# Reshaping a nanobody against a nuclear transport factor 2 family protein

A binder at this site had to meet two kinds of chemistry at once. The target, a nuclear transport factor 2 family protein from Verrucomicrobium, presented a tryptophan and a leucine in a loop, with charged and nonpolar side chains scattered over the neighboring loops and helices. The problem was to cover the greasy parts without stranding a charge away from water.

The binder was a nanobody of 121 residues. All structures and binding effects here are computed estimates, and only experiments could confirm them.

Target sequence: MNATACEAPRPLPAHSPAELLANKYVAAMNSQNPDAVARCFDPDALVEDEHRRHTGTIQIHAWISEAFEKYHPMLDVRELTGGDGRITITGLVSGSFDGSPVMLQHQMEHDGWLITHLAIHPAE

Starting nanobody: QVQLQESGGGLVQAGGSLRLSCTYSGQGVIIYDVGWFRQAPGKERETVATIDLDDGSTQYADAVKGRFTISRDNAKDTVYLEMNSLKPEDTAVYYCASLYIDSLGIPKKNWGQGTQVTVSS

Backbone model:
């Protein structure tokens, strides 16, 4: 059995389920609505941000609620790439924090309906 | 907990039509998203179509766009999948799934048991 290698990201196909999920997530983030963000995630999803892990809807909602309250982040998408159940949103994040704005990558795994894993880190 | 009852599957010739129904019920819950998914033998389950029950927006897999329509009847607590111009590659077990907020305010996901759709050439 061959191990599955991570494929290089490509532009998401227009109007694909992945593109629509990414756009729903970006809109939820930019509306500063924690409920809308949490609804993008599988109830058992994992978020990794700033060396912290948030598992499940309750922790994810708490995570994003705190981020909205503290930083008021706005995400300006520069690139959407992905394939094979993965999405990468590369975008400029501005907000109430030192070093704003910063280019971040939101790296996602998904099942075509919901995000199952999200890791956020600086763009290289 | 949400209960899901699927119906409408069966055997149909290529080019034919079927309508799947998913009736949902649950005490003390708020259902906010419903979708149809399918799994063909030897393949992973895939999203077919979804409908957001808050704003009515719909989403379709590329393979079914223009042929399938997801819709909702609020009075009957039912979501439909109208399948037209069916092809043998549409053969699969079709599953209804719902996203809901339980009585404690916690988002949950629930799956139906599936209904077989077989499209003969």
């Amino acid at each position: 059995m061959n191990a599955t290698a991570c494929e290089a990201p490509r532009p998401l196909p227009a109007h694909s389920p992945a593109e629509l999920l990414a756009n729903k997530y970006v809109a939820a983030m930019n509306s500063q609505n924690p409920d809308a963000v949490a609804r993008c995630f599988d109830p058992d999803a994992l978020v990794e941000d700033e060396h912290r892990r948030h598992t499940g809807t309750i922790q994810i909602h708490a995570w994003i609620s705190e981020a909205f309250e503290k930083y008021h982040p706005m995400l300006d998408v520069r690139e959407l790439t992905g394939g094979d159940g993965r999405i990468t949103i590369t975008g400029l994040v501005s907000g109430s924090f030192d070093g704003s704005p910063v280019m971040l990558q939101h790296q996602m795994e998904h099942d075509g309906w919901l995000i199952t894993h999200l890791a956020i880190h600086p763009a290289e | 907990q949400v209960q899901l009852q699927e119906s409408g599957g069966g055997l149909v010739q290529a080019g034919g039509s079927l309508r799947l129904s998913c009736t949902y019920s649950g005490q003390g819950v708020i259902i906010y998203d419903v979708g149809w998914f399918r799994q063909a033998p030897g393949k992973e389950r895939e999203t077919v179509a979804t409908i957001d029950l808050d704003d009515g927006s719909t989403q379709y897999a590329d393979a079914v766009k223009g042929r399938f329509t997801i819709s909702r009847d609020n009075a009957k607590d039912t979501v439909y999948l109208e399948m037209n111009s069916l092809k043998p590659e549409d053969t699969a077990v079709y599953y209804c799934a719902s996203l809901y907020i339980d009585s404690l305010g916690i988002p949950k996901k629930n799956w139906g048991q599936g209904t077989q759709v077989t499209v003969s050439s």

Residues are numbered sequentially along each chain, not by an antibody scheme. In the starting model, the nanobody surrounded the target's Trp113 with Asp33 from CDR1, Phe37 from the framework, Thr50 from CDR2, and Ala97, Leu99 and Lys109 from CDR3. Salt bridges joined its Lys109 to target Asp42 and its Asp54 to target Arg39.

In each round, a script swapped nanobody residues in the working design, meaning the best version so far, and the result was compared with that design.

## Round 1: Asp33→Ser and Pro107→Ala

On a first reading of the prediction, these swaps seemed to help binding. In CDR1, Asp33 had rested against the target's Trp113, and serine kept that contact while adding a hydrogen bond to it. A small neutral hydroxyl plausibly suited the edge of an aromatic ring better than a carboxylate, which is costly to shield from water.

In CDR3, Ala107 met target Thr57 just as proline had, and nearby Leu99 gained contact with target Pro43. Neither swap could take the credit alone, and both entered the working design.

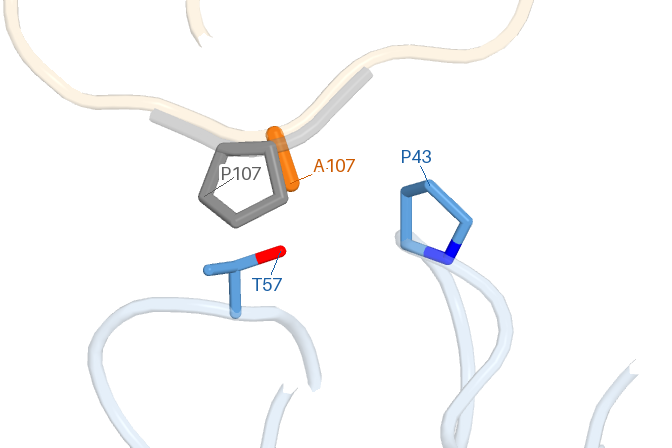
Pro107→Ala near target Pro43 and Thr57, with the old side chain in gray, the new one in orange and the target's residues in blue. These views use one predicted model apiece and draw its polar contacts as dashes; the text follows the consensus of the predictions, so the two can differ.

## Round 2: Tyr32→Trp and Lys108→Tyr

With these swapped in, the nanobody was predicted to bind about as well as the working design. Tryptophan at CDR1 position 32 lay against target Arg39, as tyrosine had. Either ring offers a flat face to an arginine, which may explain the tie. CDR3 position 108 only grazed target Pro43 before and after. Neither swap was kept.

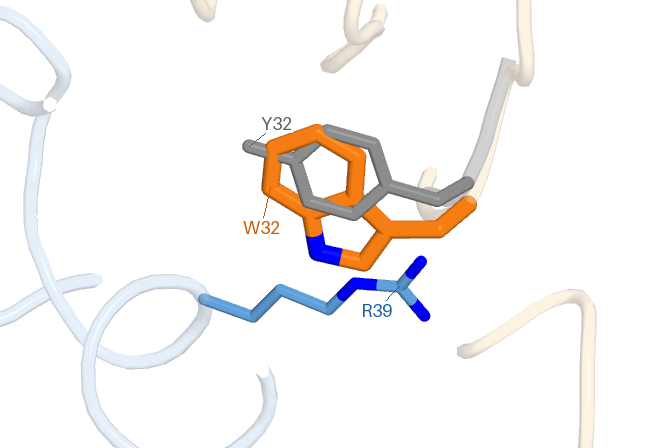
Tyr32→Trp beside target Arg39.

## Round 3: Gly35→Gln and Ile106→Met

The computed verdict on this pair was strongly destabilizing for binding. Gly35 in CDR1 had sat just within reach of target Trp113, and Ile106 in CDR3 had leaned on target Ile58. The variant could not be placed reliably, so its new contacts were unknown. Glycine has no side chain, and glutamine may have crowded the tryptophan, though methionine could also have contributed. Both were discarded.

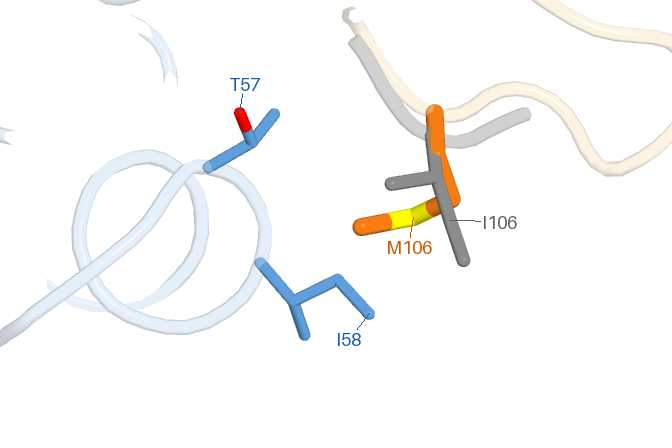
Ile106→Met near target Thr57 and Ile58, with the variant overlaid on the earlier design's pose.

## Round 4: Lys109→His

Against the working design, this swap likely lost heavily on binding. Lys109 in CDR3 had done two jobs: it formed a salt bridge with target Asp42 and lay along Pro43 and Trp113. With histidine, no dependable binding arrangement emerged.

Because the swap came alone, the loss could be assigned to this position. Histidine is shorter and mostly uncharged at neutral pH, so it probably replaced neither lysine's charged tip nor its flexible hydrocarbon stem. Lysine stayed.

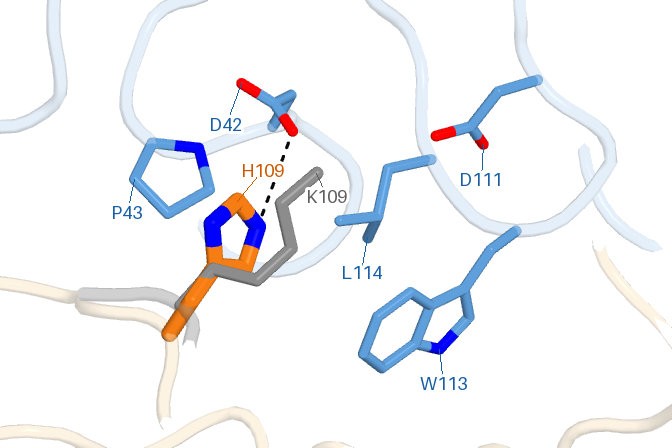
Lys109→His among target Asp42, Pro43, Asp111, Trp113 and Leu114.

## Round 5: Ser33→Gly and Ile106→Val

With these two in place, predicted binding stayed roughly level. Gly33 gave up serine's hydrogen bond and only skimmed target Trp113, while the shorter Val106 drew back from target Ile58. The nanobody's Lys109 also lost its contact with Trp113.

The thinner contacts did not explain the tie, but they suggested that neither the serine hydrogen bond nor the isoleucine contact was indispensable. The working design was unchanged.

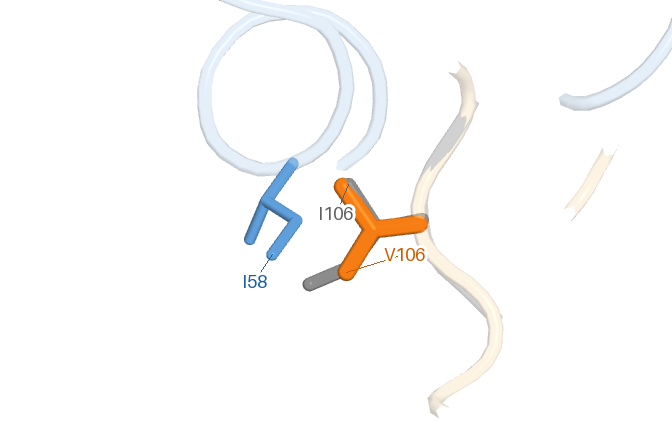
Ile106→Val next to target Ile58.

## Round 6: Thr58→Arg, Ala97→Tyr, Leu99→Phe and Ala107→Ser

Under these swaps, the modelled affinity moved sharply downward. In CDR3, Ala97 had touched target Trp113, Leu99 had spanned Pro43, Trp113 and Leu114, and Ala107 had met Thr57. Thr58 in CDR2 had only brushed target Leu20.

The variant's position on the target was uncertain. Two new rings beside Trp113 may have overfilled an already occupied space, but the four swaps could not be separated. None was retained.

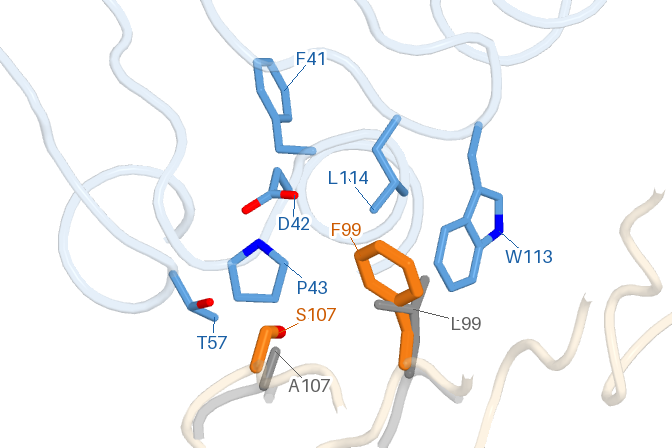
Leu99→Phe and Ala107→Ser overlaid on the earlier design's pose, near target Pro43, Thr57, Trp113 and Leu114.

## Round 7: Gly35→Phe and Leu99→Gly

At a glance, the prediction suggested that this pair hurt binding badly. It removed the leucine side chain that had covered target Pro43, Trp113 and Leu114, and added a ring where Gly35 had been close to Trp113. No trustworthy complex resulted. Nonpolar bulk apparently could not simply be moved from one position to the other, although either swap might have done the damage. Both were dropped.

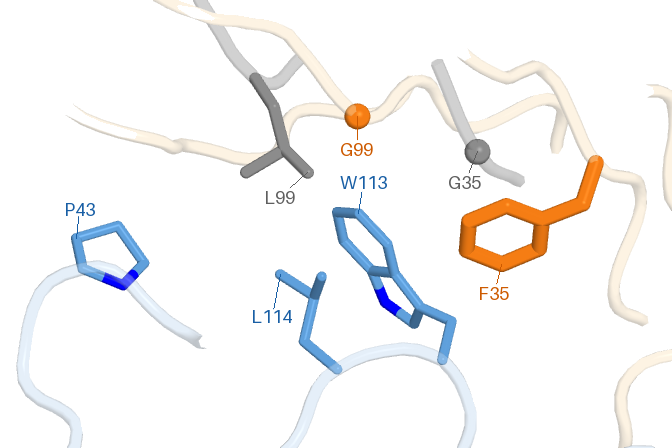
Leu99→Gly and Gly35→Phe around target Pro43, Trp113 and Leu114.

## Round 8: Ser33→Gln and Gly35→Glu

Swapping these in left a much weaker predicted binder. Two small CDR1 residues facing target Trp113, one of them hydrogen-bonded to it, became long polar ones, and the model found no convincing fit. Crowding or a buried glutamate charge could have been responsible.

Glutamine, phenylalanine and glutamate at position 35 had now all accompanied large losses. That pointed to a shortage of room, although none was tested alone. The working design kept serine and glycine.

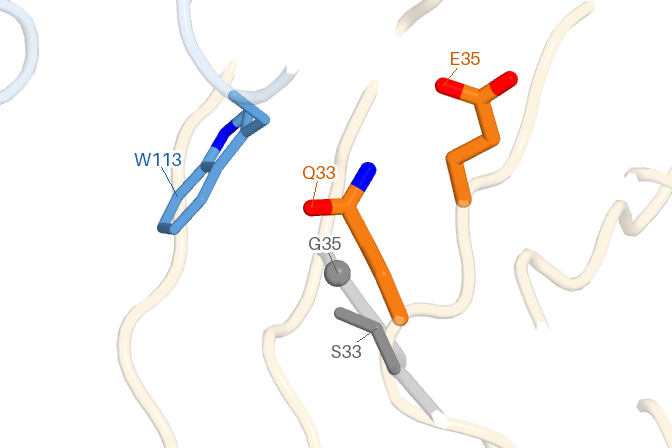
Ser33→Gln and Gly35→Glu beside target Trp113.

## Round 9: Ser33→Arg

This single swap was computed to be strongly destabilizing for binding. Arginine still touched target Trp113, but traded serine's hydrogen bond to that residue for one to the backbone of Arg39. It also brought its positive charge close to target Lys24, and the nanobody's Lys109 lost contact with Trp113.

Repulsion and disturbed packing probably outweighed the new bond. Position 33 seemed to suit small, uncharged residues, and serine remained.

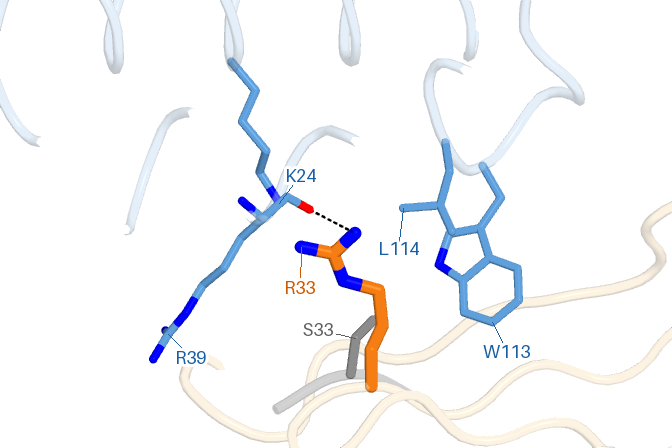
Ser33→Arg among target Lys24, Arg39, Trp113 and Leu114.

## Round 10: Tyr32→Trp, Val34→Met, Asp52→Trp and Leu104→Asp

Compared with the working design, this set likely won on binding. Asp52 in CDR2 had hardly reached target Lys24, whereas Trp52 settled against both Lys24 and Leu114. A broad ring can cover a lysine's hydrocarbon stem while leaving its charge accessible, and the nanobody's Asp55 now formed a salt bridge with that lysine.

Trp32 stayed against target Arg39 and added a hydrogen bond to its backbone. Position 34 in CDR1 remained marginal to Trp113, and position 104 in CDR3 had no lasting target contact either way. Trp52 was an appealing explanation, especially as Trp32 had appeared in an earlier tie, but it was not isolated. All four swaps were carried forward.

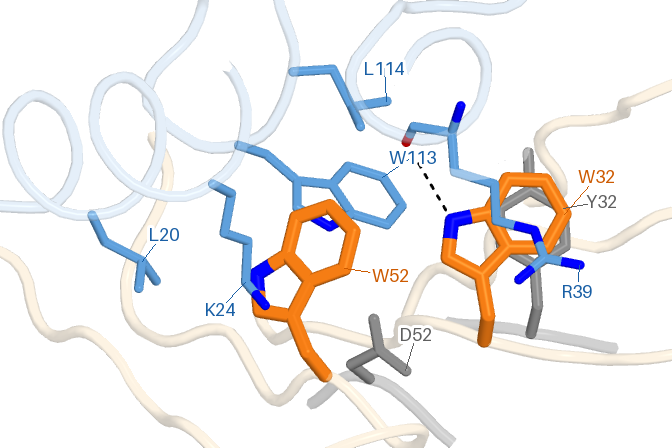
Asp52→Trp and Tyr32→Trp with target Leu20, Lys24, Arg39, Trp113 and Leu114.

## Round 11: Trp32→Glu, Trp52→Glu, Gln59→Tyr and Lys109→Val

With these four in place, predicted binding fell steeply. They removed the rings covering target Arg39, Lys24 and Leu114, along with the lysine that paired with Asp42. They also replaced Gln59, the CDR2 residue resting on target Pro17 and Leu20.

Glutamates near an arginine and a lysine might look complementary, yet the variant had no credible placement. Losing Lys109 could have been enough, given round 4. The set was rejected.

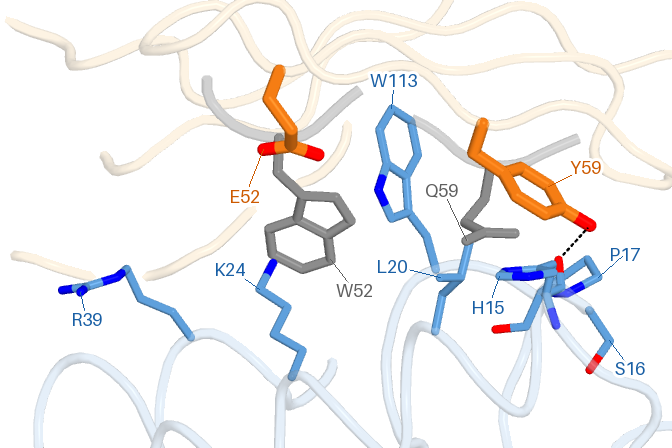
Gln59→Tyr and Trp52→Glu near target Pro17, Leu20, Lys24 and Trp113.

## Round 12: Asp55→Leu, Ser57→Lys, Gln59→Ala and Ile106→Phe

Under this combination, the computed affinity hardly moved. In CDR2, Leu55 gave up the salt bridge to target Lys24, and Lys57 exchanged serine's hydrogen bond to Lys24 for contact with Leu20. Ala59 remained against target Pro17 and Leu20 and also met Ser16, while Phe106 took over the contact with Ile58.

Elsewhere, the nanobody's Trp52 reached target Leu20, and its Lys65 hydrogen-bonded to the backbone of target Ala14. These gains may have offset the lost polar bonds. The swaps were not adopted.

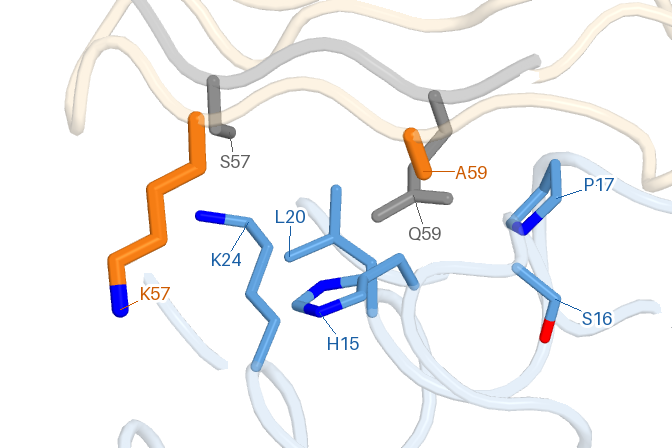
Gln59→Ala and Ser57→Lys along target Ser16, Pro17, Leu20 and Lys24.

## Round 13: Trp32→Tyr, Trp52→Asp, Leu99→Thr and Ala107→Leu

The modelled verdict here was destabilizing for binding. Tyr32 stayed against target Arg39 but lacked the backbone hydrogen bond. Asp52 formed a salt bridge with Lys24, while the bridge from the nanobody's Asp55 and the ring's cover of Leu114 both disappeared. The smaller, more polar Thr99 kept target Trp113 and Leu114 but lost Pro43.

Leu107 extended to target Arg39 and made a backbone hydrogen bond with Thr57. Any benefit there was apparently outweighed by the other changes, and all four were set aside.

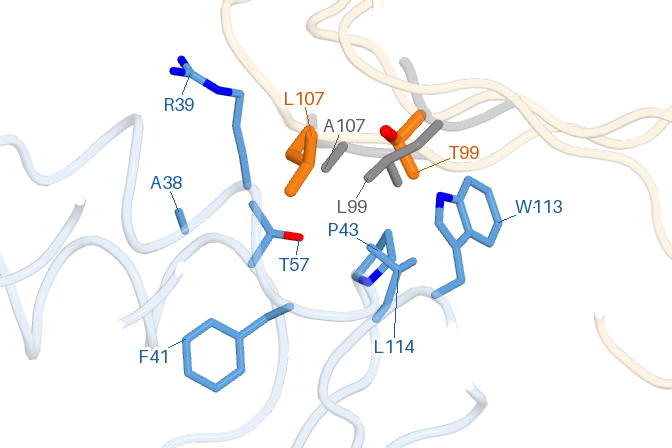
Leu99→Thr and Ala107→Leu near target Arg39, Pro43, Thr57, Trp113 and Leu114.

## Round 14: Ala107→Tyr

The prediction indicated that this swap helped binding. Alanine had reached only target Thr57. Tyrosine kept that contact, spread across Ala38 and Arg39, and hydrogen-bonded to Arg39, although the nanobody's Trp32 lost its bond to that arginine's backbone.

The gain belonged to this swap, since it came alone. A ring with a polar tip probably suited a patch that mixed nonpolar surface with hydrogen-bonding groups. Tyr107 joined the working design.

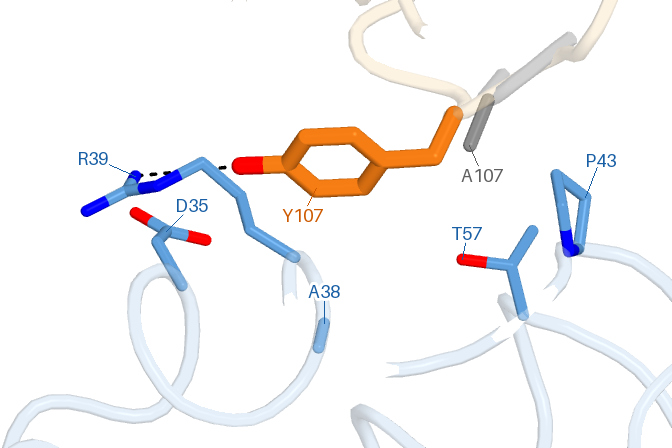
Ala107→Tyr beside target Ala38, Arg39 and Thr57.

## Round 15: Trp32→Tyr and Lys108→Trp

Once these were swapped in, the nanobody was expected to bind far more weakly. Trp32 had lain against target Arg39, Lys108 had been at the fringe of Pro43, and the variant yielded no reliable complex.

The old contacts did not explain so large a loss, since tyrosine had been tolerated at both positions earlier. Trp108 may have disturbed CDR3, or Tyr32 may have fitted poorly alongside Tyr107. Neither swap was kept.

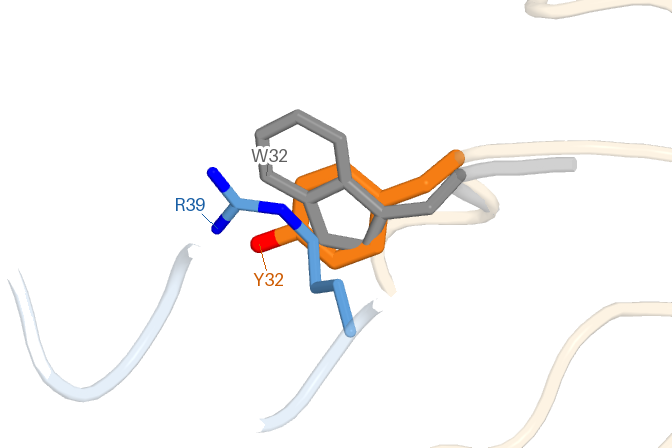
Trp32→Tyr at target Arg39, with the variant overlaid on the earlier design's pose.

## The resulting nanobody

The best design overall came from round 14. It carried Tyr32→Trp, Asp33→Ser, Val34→Met, Asp52→Trp, Leu104→Asp and Pro107→Tyr. It was predicted to bind far better than the starting nanobody, and its interface was modelled with confidence.

Final sequence: QVQLQESGGGLVQAGGSLRLSCTYSGQGVIIWSMGWFRQAPGKERETVATIWLDDGSTQYADAVKGRFTISRDNAKDTVYLEMNSLKPEDTAVYYCASLYIDSDGIYKKNWGQGTQVTVSS

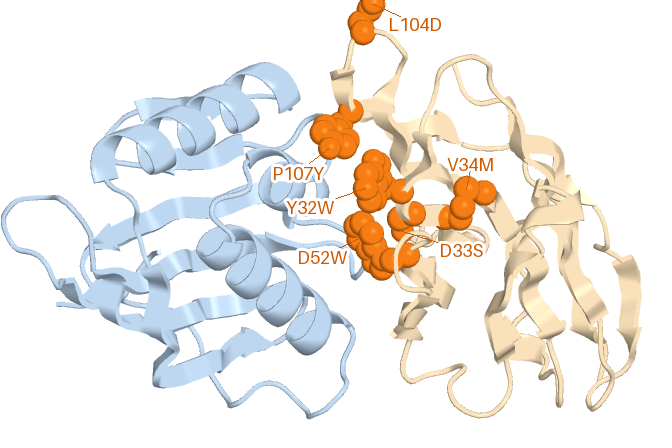
The whole final complex, with the target in pale blue, the nanobody in pale orange and the side chains that differ from the start as orange spheres.

## What this target wants from a binder

The predictions favored a close enclosure of target Trp113, formed by the nanobody's Ser33, Phe37, Thr50, Ala97, Leu99 and Lys109. Position 33 did best small and uncharged. Glycine at 35, alanine at 97 and leucine at 99 looked safest, though their replacements always came with other swaps. Lys109 had direct support, probably because it supplied both a charge for target Asp42 and a stem for Pro43 and Trp113.

Around that core, the models favored aromatic side chains against the target's long basic residues. Tyr107, the only isolated gain, joined Trp32 at target Arg39, while Trp52 covered Lys24 and Leu114. The nanobody's Gln59 rested on target Pro17 and Leu20, and its framework Thr47 hydrogen-bonded to the backbone of target Asp111. Positions 55, 57, 59 and 106 appeared more adaptable.

The predictions argued against adding bulk beside Trp113, replacing Lys109, or directing a positive charge from position 33 toward Lys24. Variants that traded the tryptophan at 52 for an acid also fared worse, even when it formed a salt bridge, although other swaps accompanied that trade each time.